# Mutating a minibinder against a DUF3783 protein

The target is the DUF3783 domain-containing protein from Neglectibacter timonensis.

Target sequence: MSVPTILLYEIDPQKESRLKLLCLALKIKVRQVKKEEYQETLAALCGMEPLLGGLYSGSELGEEMLVMANFPTRLLEAFLQKYRRKKLAPIALKAVLTETNLRWDSLQLHEELKREHEEMHGVEKG

Starting binder: KKKLKKKLEKLKKKIEKFGKKAEKKGRIHSFSPYLYVLDEFDDDDDDDDEESDKLYKELIKYALKIFKKIKKKKKQ

All structures and outcomes here are computed rather than measured, with each effect judged by comparing predicted interfaces.

## P33L and L35F

With P33L and L35F in the binder's second helix, the modelled interface is essentially unchanged. Leu33 meets the target's Met120, as proline did. Phe35 keeps leucine's contacts with target Met68, Leu80 and Lys94 and also reaches Leu76, Ala95 and Val96. The wider footprint brings no net gain in this pairing, and the starting design remains the parent.

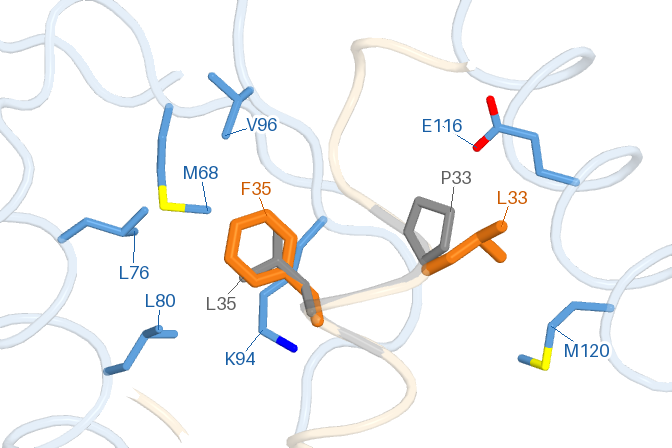
L35F and P33L near target Met68, Leu80, Lys94 and Met120, with old side chains gray, new ones orange and target residues blue. Only one of the repeated predictions is pictured each time, with dashes for its possible hydrogen bonds; the text counts only contacts that most of the models share.

## F18Y, S32R and L64M

The modelled interface deteriorates under F18Y, S32R and L64M. Tyr18 still touches target Met120, and Met64 extends from Glu77 to Thr73 and Leu76. Arg32 trades serine's hydrogen bond to the target's Lys94 backbone for a salt bridge with Glu116. Meanwhile, binder Ser30 loses its hydrogen bond to that glutamate, and binder Lys21 and Lys61 lose their salt bridges. These polar losses may outweigh the added packing.

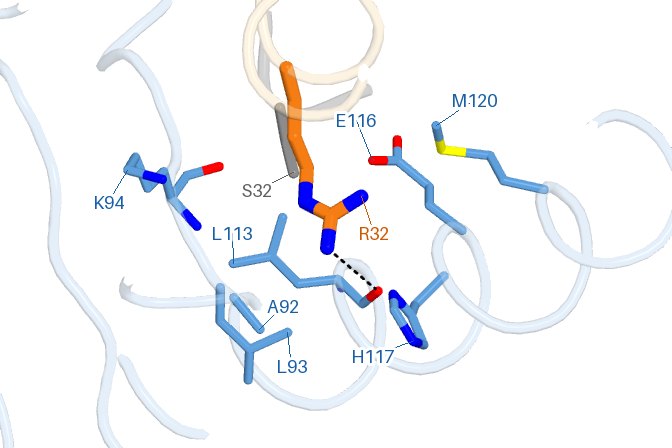
S32R beside target Lys94, Leu113 and Glu116.

## K21I and F31M

With K21I and F31M, the modelled interface improves. In the binder's first helix, position 21 gives up a salt bridge with target Glu119 and settles against Val123. In the second helix, Met31 retains the contact with target Val96 but not Leu76.

A branched hydrocarbon is a natural partner for valine and may be worth more than an ion pair competing with water, though neither mutation is tested alone. This mutant becomes the parent.

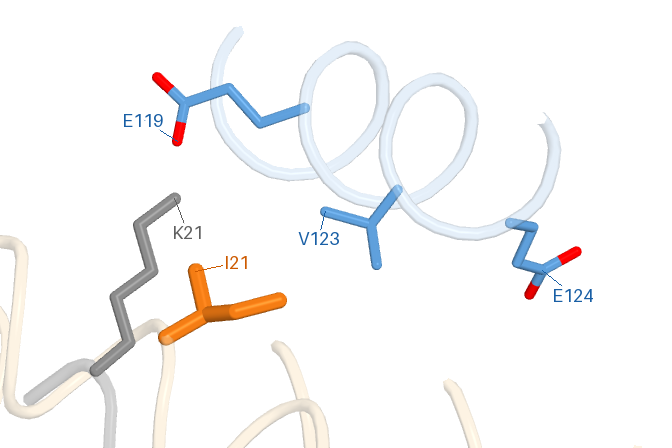
K21I with target Glu119, Val123 and Glu124.

## L35R and D39T

Combining L35R and D39T makes the modelled interface deteriorate sharply. Leu35 lay against target Leu80 and Lys94, whereas arginine turns to hydrogen-bond with His117 and the Leu113 backbone. Thr39 loses both aspartate's contact with target Pro90 and its salt bridge with Lys94. The second helix thus surrenders hydrophobic packing and a charge pair together, apparently more than the new contacts can repay.

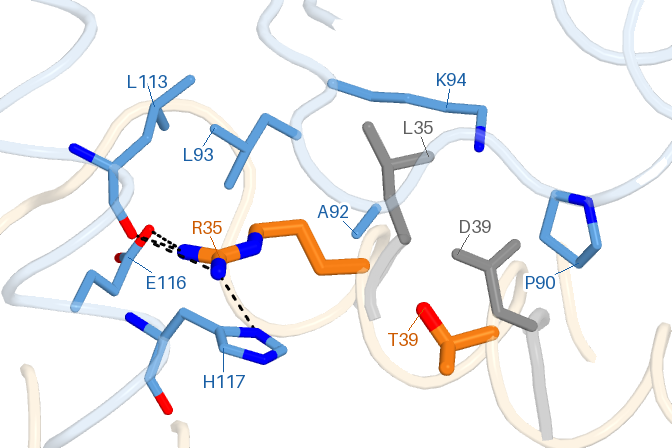
L35R and D39T among target Pro90, Lys94, Leu113 and His117.

## Y56N and I60Y

Y56N and I60Y, both in the binder's third helix, cause a large deterioration in the modelled interface. Tyr56 spanned target Leu80, Gln81 and Arg84, but the shorter asparagine reaches only Arg84. Tyr60 adds target Leu76 to isoleucine's contacts, while binder Leu35, Phe41 and Lys57 each lose packing. A ring at 60 seems to be no substitute for one at 56.

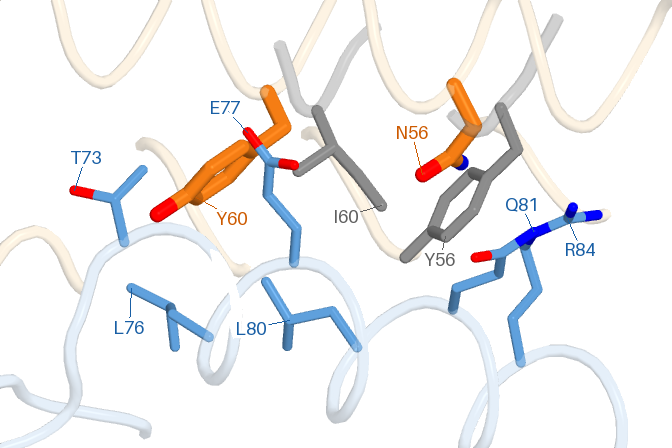
I60Y and Y56N facing target Leu76, Glu77, Leu80, Gln81 and Arg84.

## D39Y and I60H

The mutant carrying D39Y and I60H shows a steep deterioration of the modelled interface. The binder cannot be placed reliably, so its new contacts are unknown. In the parent, Asp39 pairs with target Lys94 and Ile60 rests against target Glu77 and Leu80. Removing that charge or making position 60 more polar could each contribute.

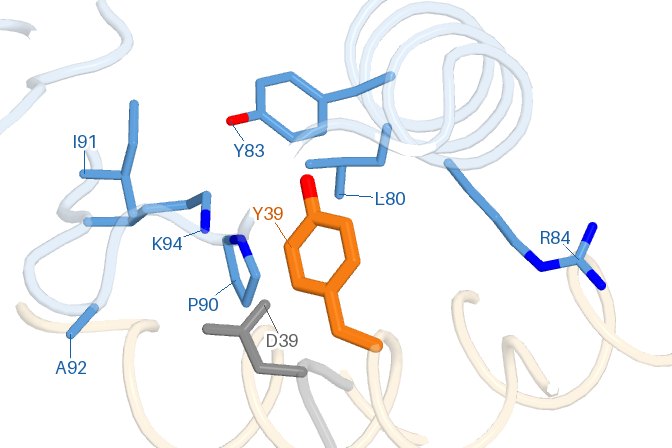
D39Y with target Pro90, Lys94 and nearby residues.

## F18S, D42Q and L64P

After F18S, D42Q and L64P, the modelled interface deteriorates severely. Again there is no trustworthy placement to inspect, but chemistry suggests several causes. Serine removes the ring that covered target Met120, and glutamine lacks the charge that paired with target Arg84. Proline, which has no backbone amide hydrogen to donate, may distort the binder's third helix.

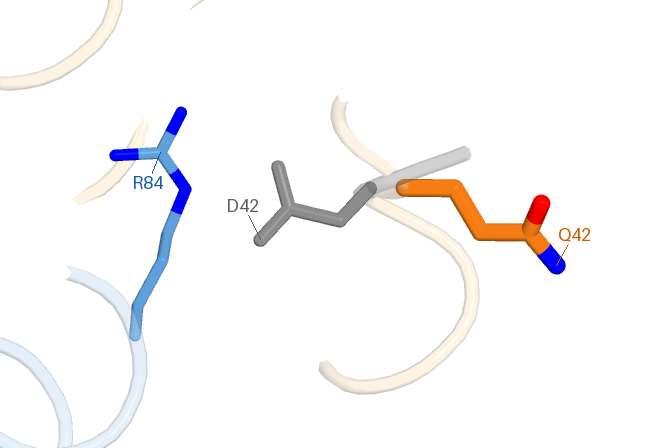
D42Q and the target's Arg84.

## L35F, L55S and K61R

L35F, L55S and K61R leave the modelled interface about where it was. Phe35 again spreads across the target patch around Met68, Leu76 and Val96. Arg61 preserves the salt bridge with target Glu77, and position 55 has no lasting contact in either form. Hydrogen bonds appear at binder Ser30 and Tyr36 while one disappears at Ser52, so gains and losses may cancel. The parent stays.

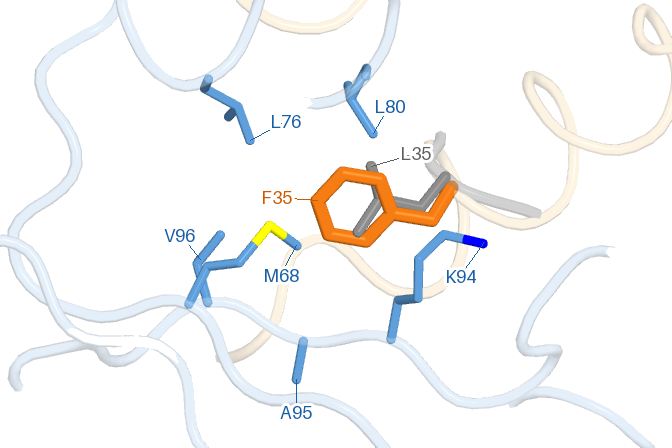
L35F amid target Met68, Leu76, Leu80, Lys94, Ala95 and Val96.

## K14R, Y56Q and L64Y

The modelled interface deteriorates greatly with K14R, Y56Q and L64Y. Arg14 maintains the salt bridge to target Glu124, and Tyr64 shifts from target Glu77 to Thr73. Gln56 only grazes the target's Leu80, Gln81 and Arg84, which tyrosine covered. As with Y56N, binder Leu35 and Phe41 lose packing too, suggesting that the ring at 56 helps seat the neighbouring helix.

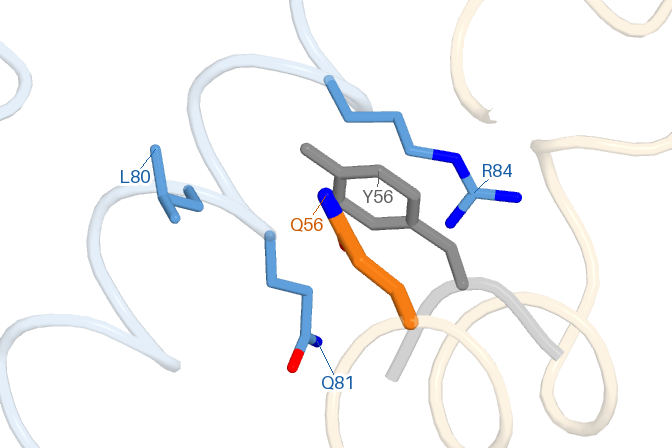
Y56Q opposite target Leu80, Gln81 and Arg84.

## K17Y, S32H and F41D

Introducing K17Y, S32H and F41D brings a major deterioration of the modelled interface. Tyr17 stays on target Val123, and His32 finds Val96. Position 41, however, leaves target Arg84 for Pro90, and the adjacent binder Asp42 loses both its packing and its salt bridge with Arg84. The loosened hold on that arginine is a plausible cause: adding an acid near a basic residue does not guarantee an ion pair.

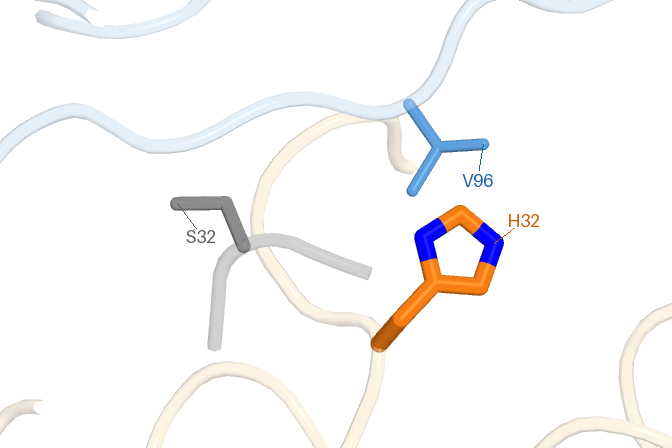
S32H near target Val96, with the old binder laid onto the new pose.

## K17R and L35A

K17R together with L35A makes the modelled interface deteriorate. Arg17 loses the contact with target Val123, and Ala35 still touches Lys94 but falls short of Leu80. Binder His29, Met31 and Ser32 gain backbone hydrogen bonds to the target strand carrying Lys94 and Val96, yet these apparently cannot replace the missing side-chain packing.

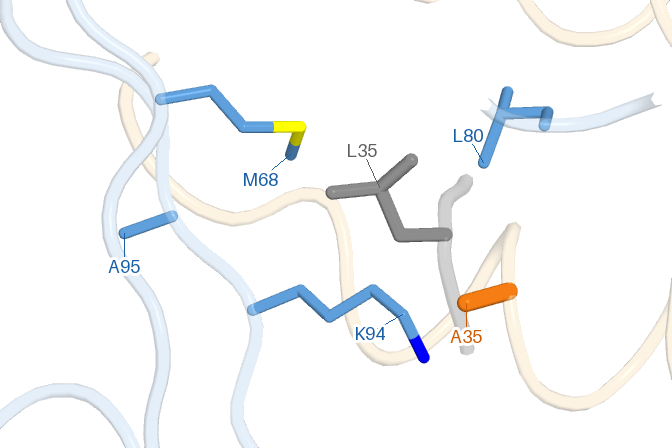
L35A with target Met68, Leu80, Lys94 and Ala95.

## K17L, L35W and L64G

For K17L, L35W and L64G, the modelled interface also deteriorates. Trp35 looks well accommodated, reaching target Met68 and Leu76 and hydrogen-bonding to the Lys94 backbone. The cost may lie elsewhere. Leu17 only brushes target Val123, while target Glu77 loses both its contact with binder position 64 and its salbridge partner Lys61. Glycine also tends to destabilize helices, so tryptophan cannot be singled out for blame.

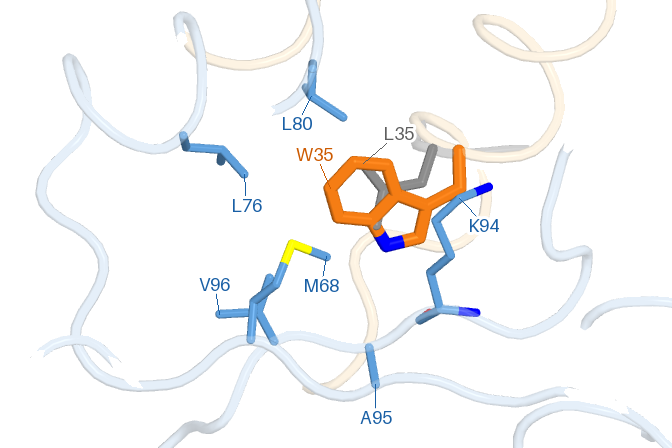
L35W among target Met68, Leu76, Leu80 and Lys94.

## S30T, P33A and E40Q

The modelled interface holds steady with S30T, P33A and E40Q. In the loop before the second helix, Thr30 keeps the hydrogen bond to target Glu116, touches Ala95 and Leu113, and forms a backbone hydrogen bond with Val96. Ala33 still meets target Met120, and Gln40 removes a negative charge near target Glu124. These contacts look favorable and do not explain the flat result. The mutations are not kept.

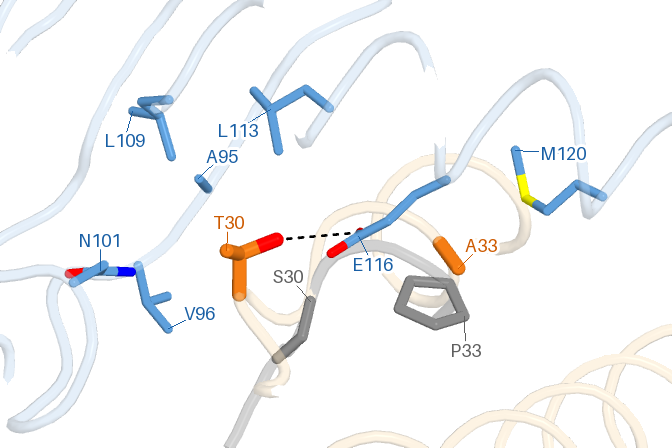
S30T and P33A near target Ala95, Val96, Leu113, Glu116 and Met120.

## Y36V, E40Q and F41Y

Y36V, E40Q and F41Y make little difference to the modelled interface. Val36 retains target His117 but loses Met120 and His121, while Tyr41 lies against Arg84 as phenylalanine did. Gln40 again removes the like charge beside target Glu124, which might offset the smaller footprint at 36. The parent is retained.

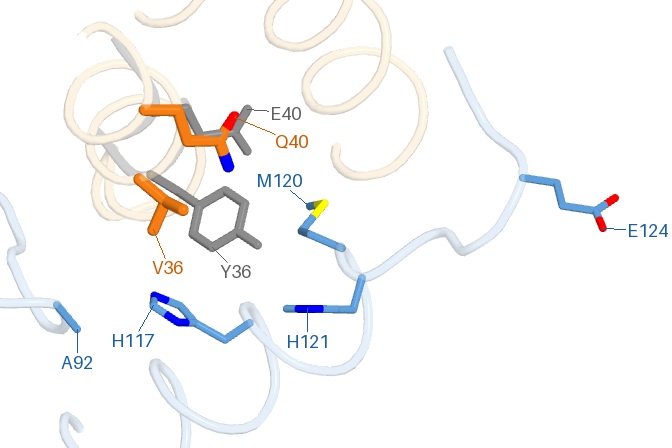
Y36V and E40Q beside target His117, Met120, His121 and Glu124.

## S52A and Y56F

With S52A and Y56F, the modelled interface stays level, and the parent stands. Ala52 cannot make serine's hydrogen bond to target Arg84, at no evident net cost. Phe56 covers target Leu80, Gln81 and Arg84 just as tyrosine did. Set beside the asparagine and glutamine mutants, this suggests that the ring matters at 56 and the hydroxyl is dispensable.

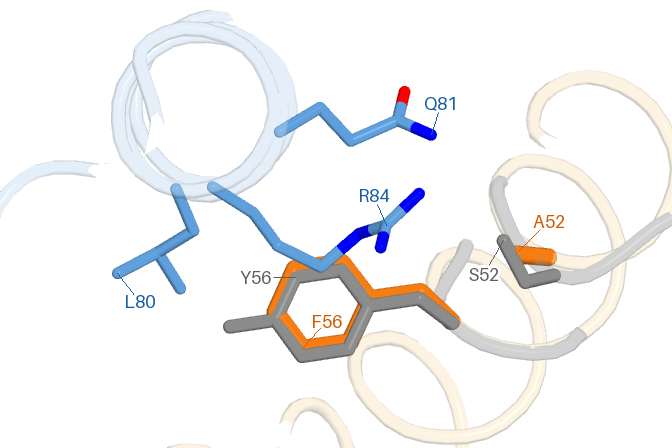
Y56F and S52A with target Leu80, Gln81 and Arg84.

## F18H, K25H and S30N

F18H, K25H and S30N produce no appreciable change in the modelled interface. His18 keeps a ring against target Met120, and position 25 remains at the fringe of Glu119. Asn30 preserves the hydrogen bond to target Glu116, adds others to Asn101 and the Val96 backbone, and touches Leu113. As with threonine, extra contacts from this loop come without an overall gain, and nothing is carried forward.

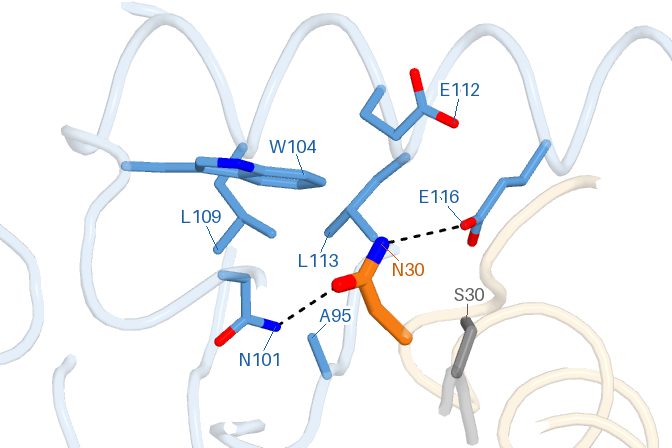
S30N near target Asn101, Leu113 and Glu116.

## L35F, E50D and K57L

The modelled interface improves with L35F, E50D and K57L, and the mutations are kept. Phe35 adds target Met68, Leu76, Ala95 and Val96 to leucine's contacts. In the third helix, Asp50 forms a salt bridge with target Arg85, where glutamate had no stable partner. Leu57 lies along target Glu77 as well as Gln81.

The earlier mutants containing L35F had the same Phe35 contacts and only matched their parents. The gain therefore probably involves E50D or K57L, perhaps in concert with the ring.

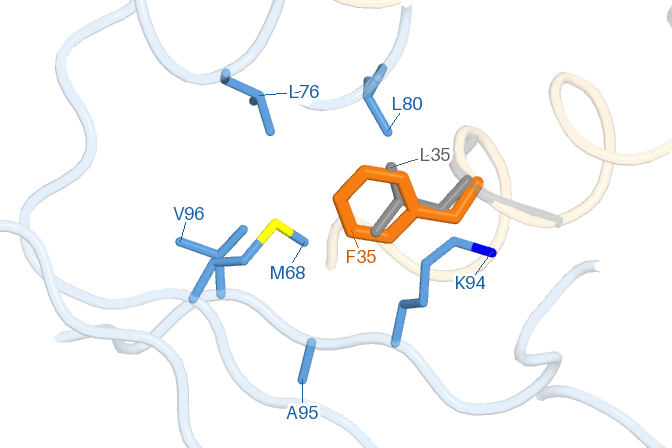
L35F against target Met68, Leu76, Leu80, Lys94, Ala95 and Val96.

## The design with K21I, F31M, L35F, E50D and K57L

This last mutant is the best design overall. Its modelled interface is greatly improved over the start and is predicted with confidence.

Final sequence: KKKLKKKLEKLKKKIEKFGKIAEKKGRIHSMSPYFYVLDEFDDDDDDDDDESDKLYLELIKYALKIFKKIKKKKKQ

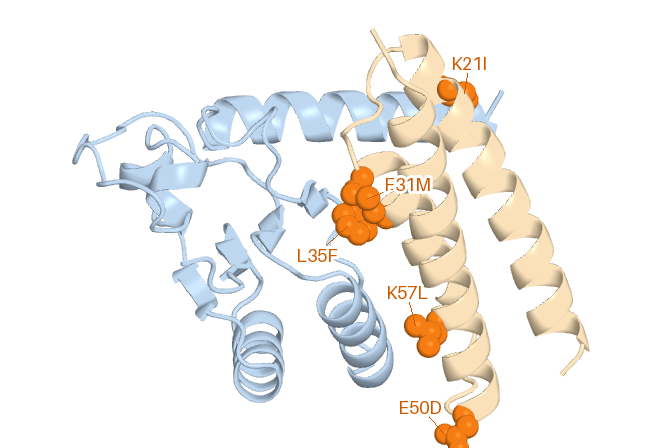
The final complex, with the target pale blue, the binder pale orange and side chains that differ from the start as orange spheres.

## What this target wants from a binder

Because every mutant combines mutations, these preferences are inferences. The predictions favor a substantial hydrophobic side chain at binder position 35, leucine or phenylalanine, facing target Leu80 and Lys94. They also favor tyrosine or phenylalanine at 56, lying across target Leu80, Gln81 and Arg84. The best design surrounds these with more packing: Phe18 on target Met120, Ile21 on Val123, Met31 on Val96, and Leu57, Ile60 and Leu64 along Glu77.

The target's basic residues call for well-placed acids. Binder Asp39 pairs with target Lys94, Asp42 with Arg84, Asp50 with Arg85, and Asp53 with both arginines. An aromatic at binder position 41 also appears to suit Arg84. Binder positions 30, 33, 36, 40 and 52 seem more forgiving.

The predictions disfavor combinations that put arginine or alanine at 35, replace the ring at 56 with a polar amide, strip the charge from 39 or 42, or put an acid at 41. Bulky residues at 32 and replacements for Leu64, particularly the helix-disrupting proline and glycine, also warrant caution, since they appear only in mutants whose modelled interface deteriorates.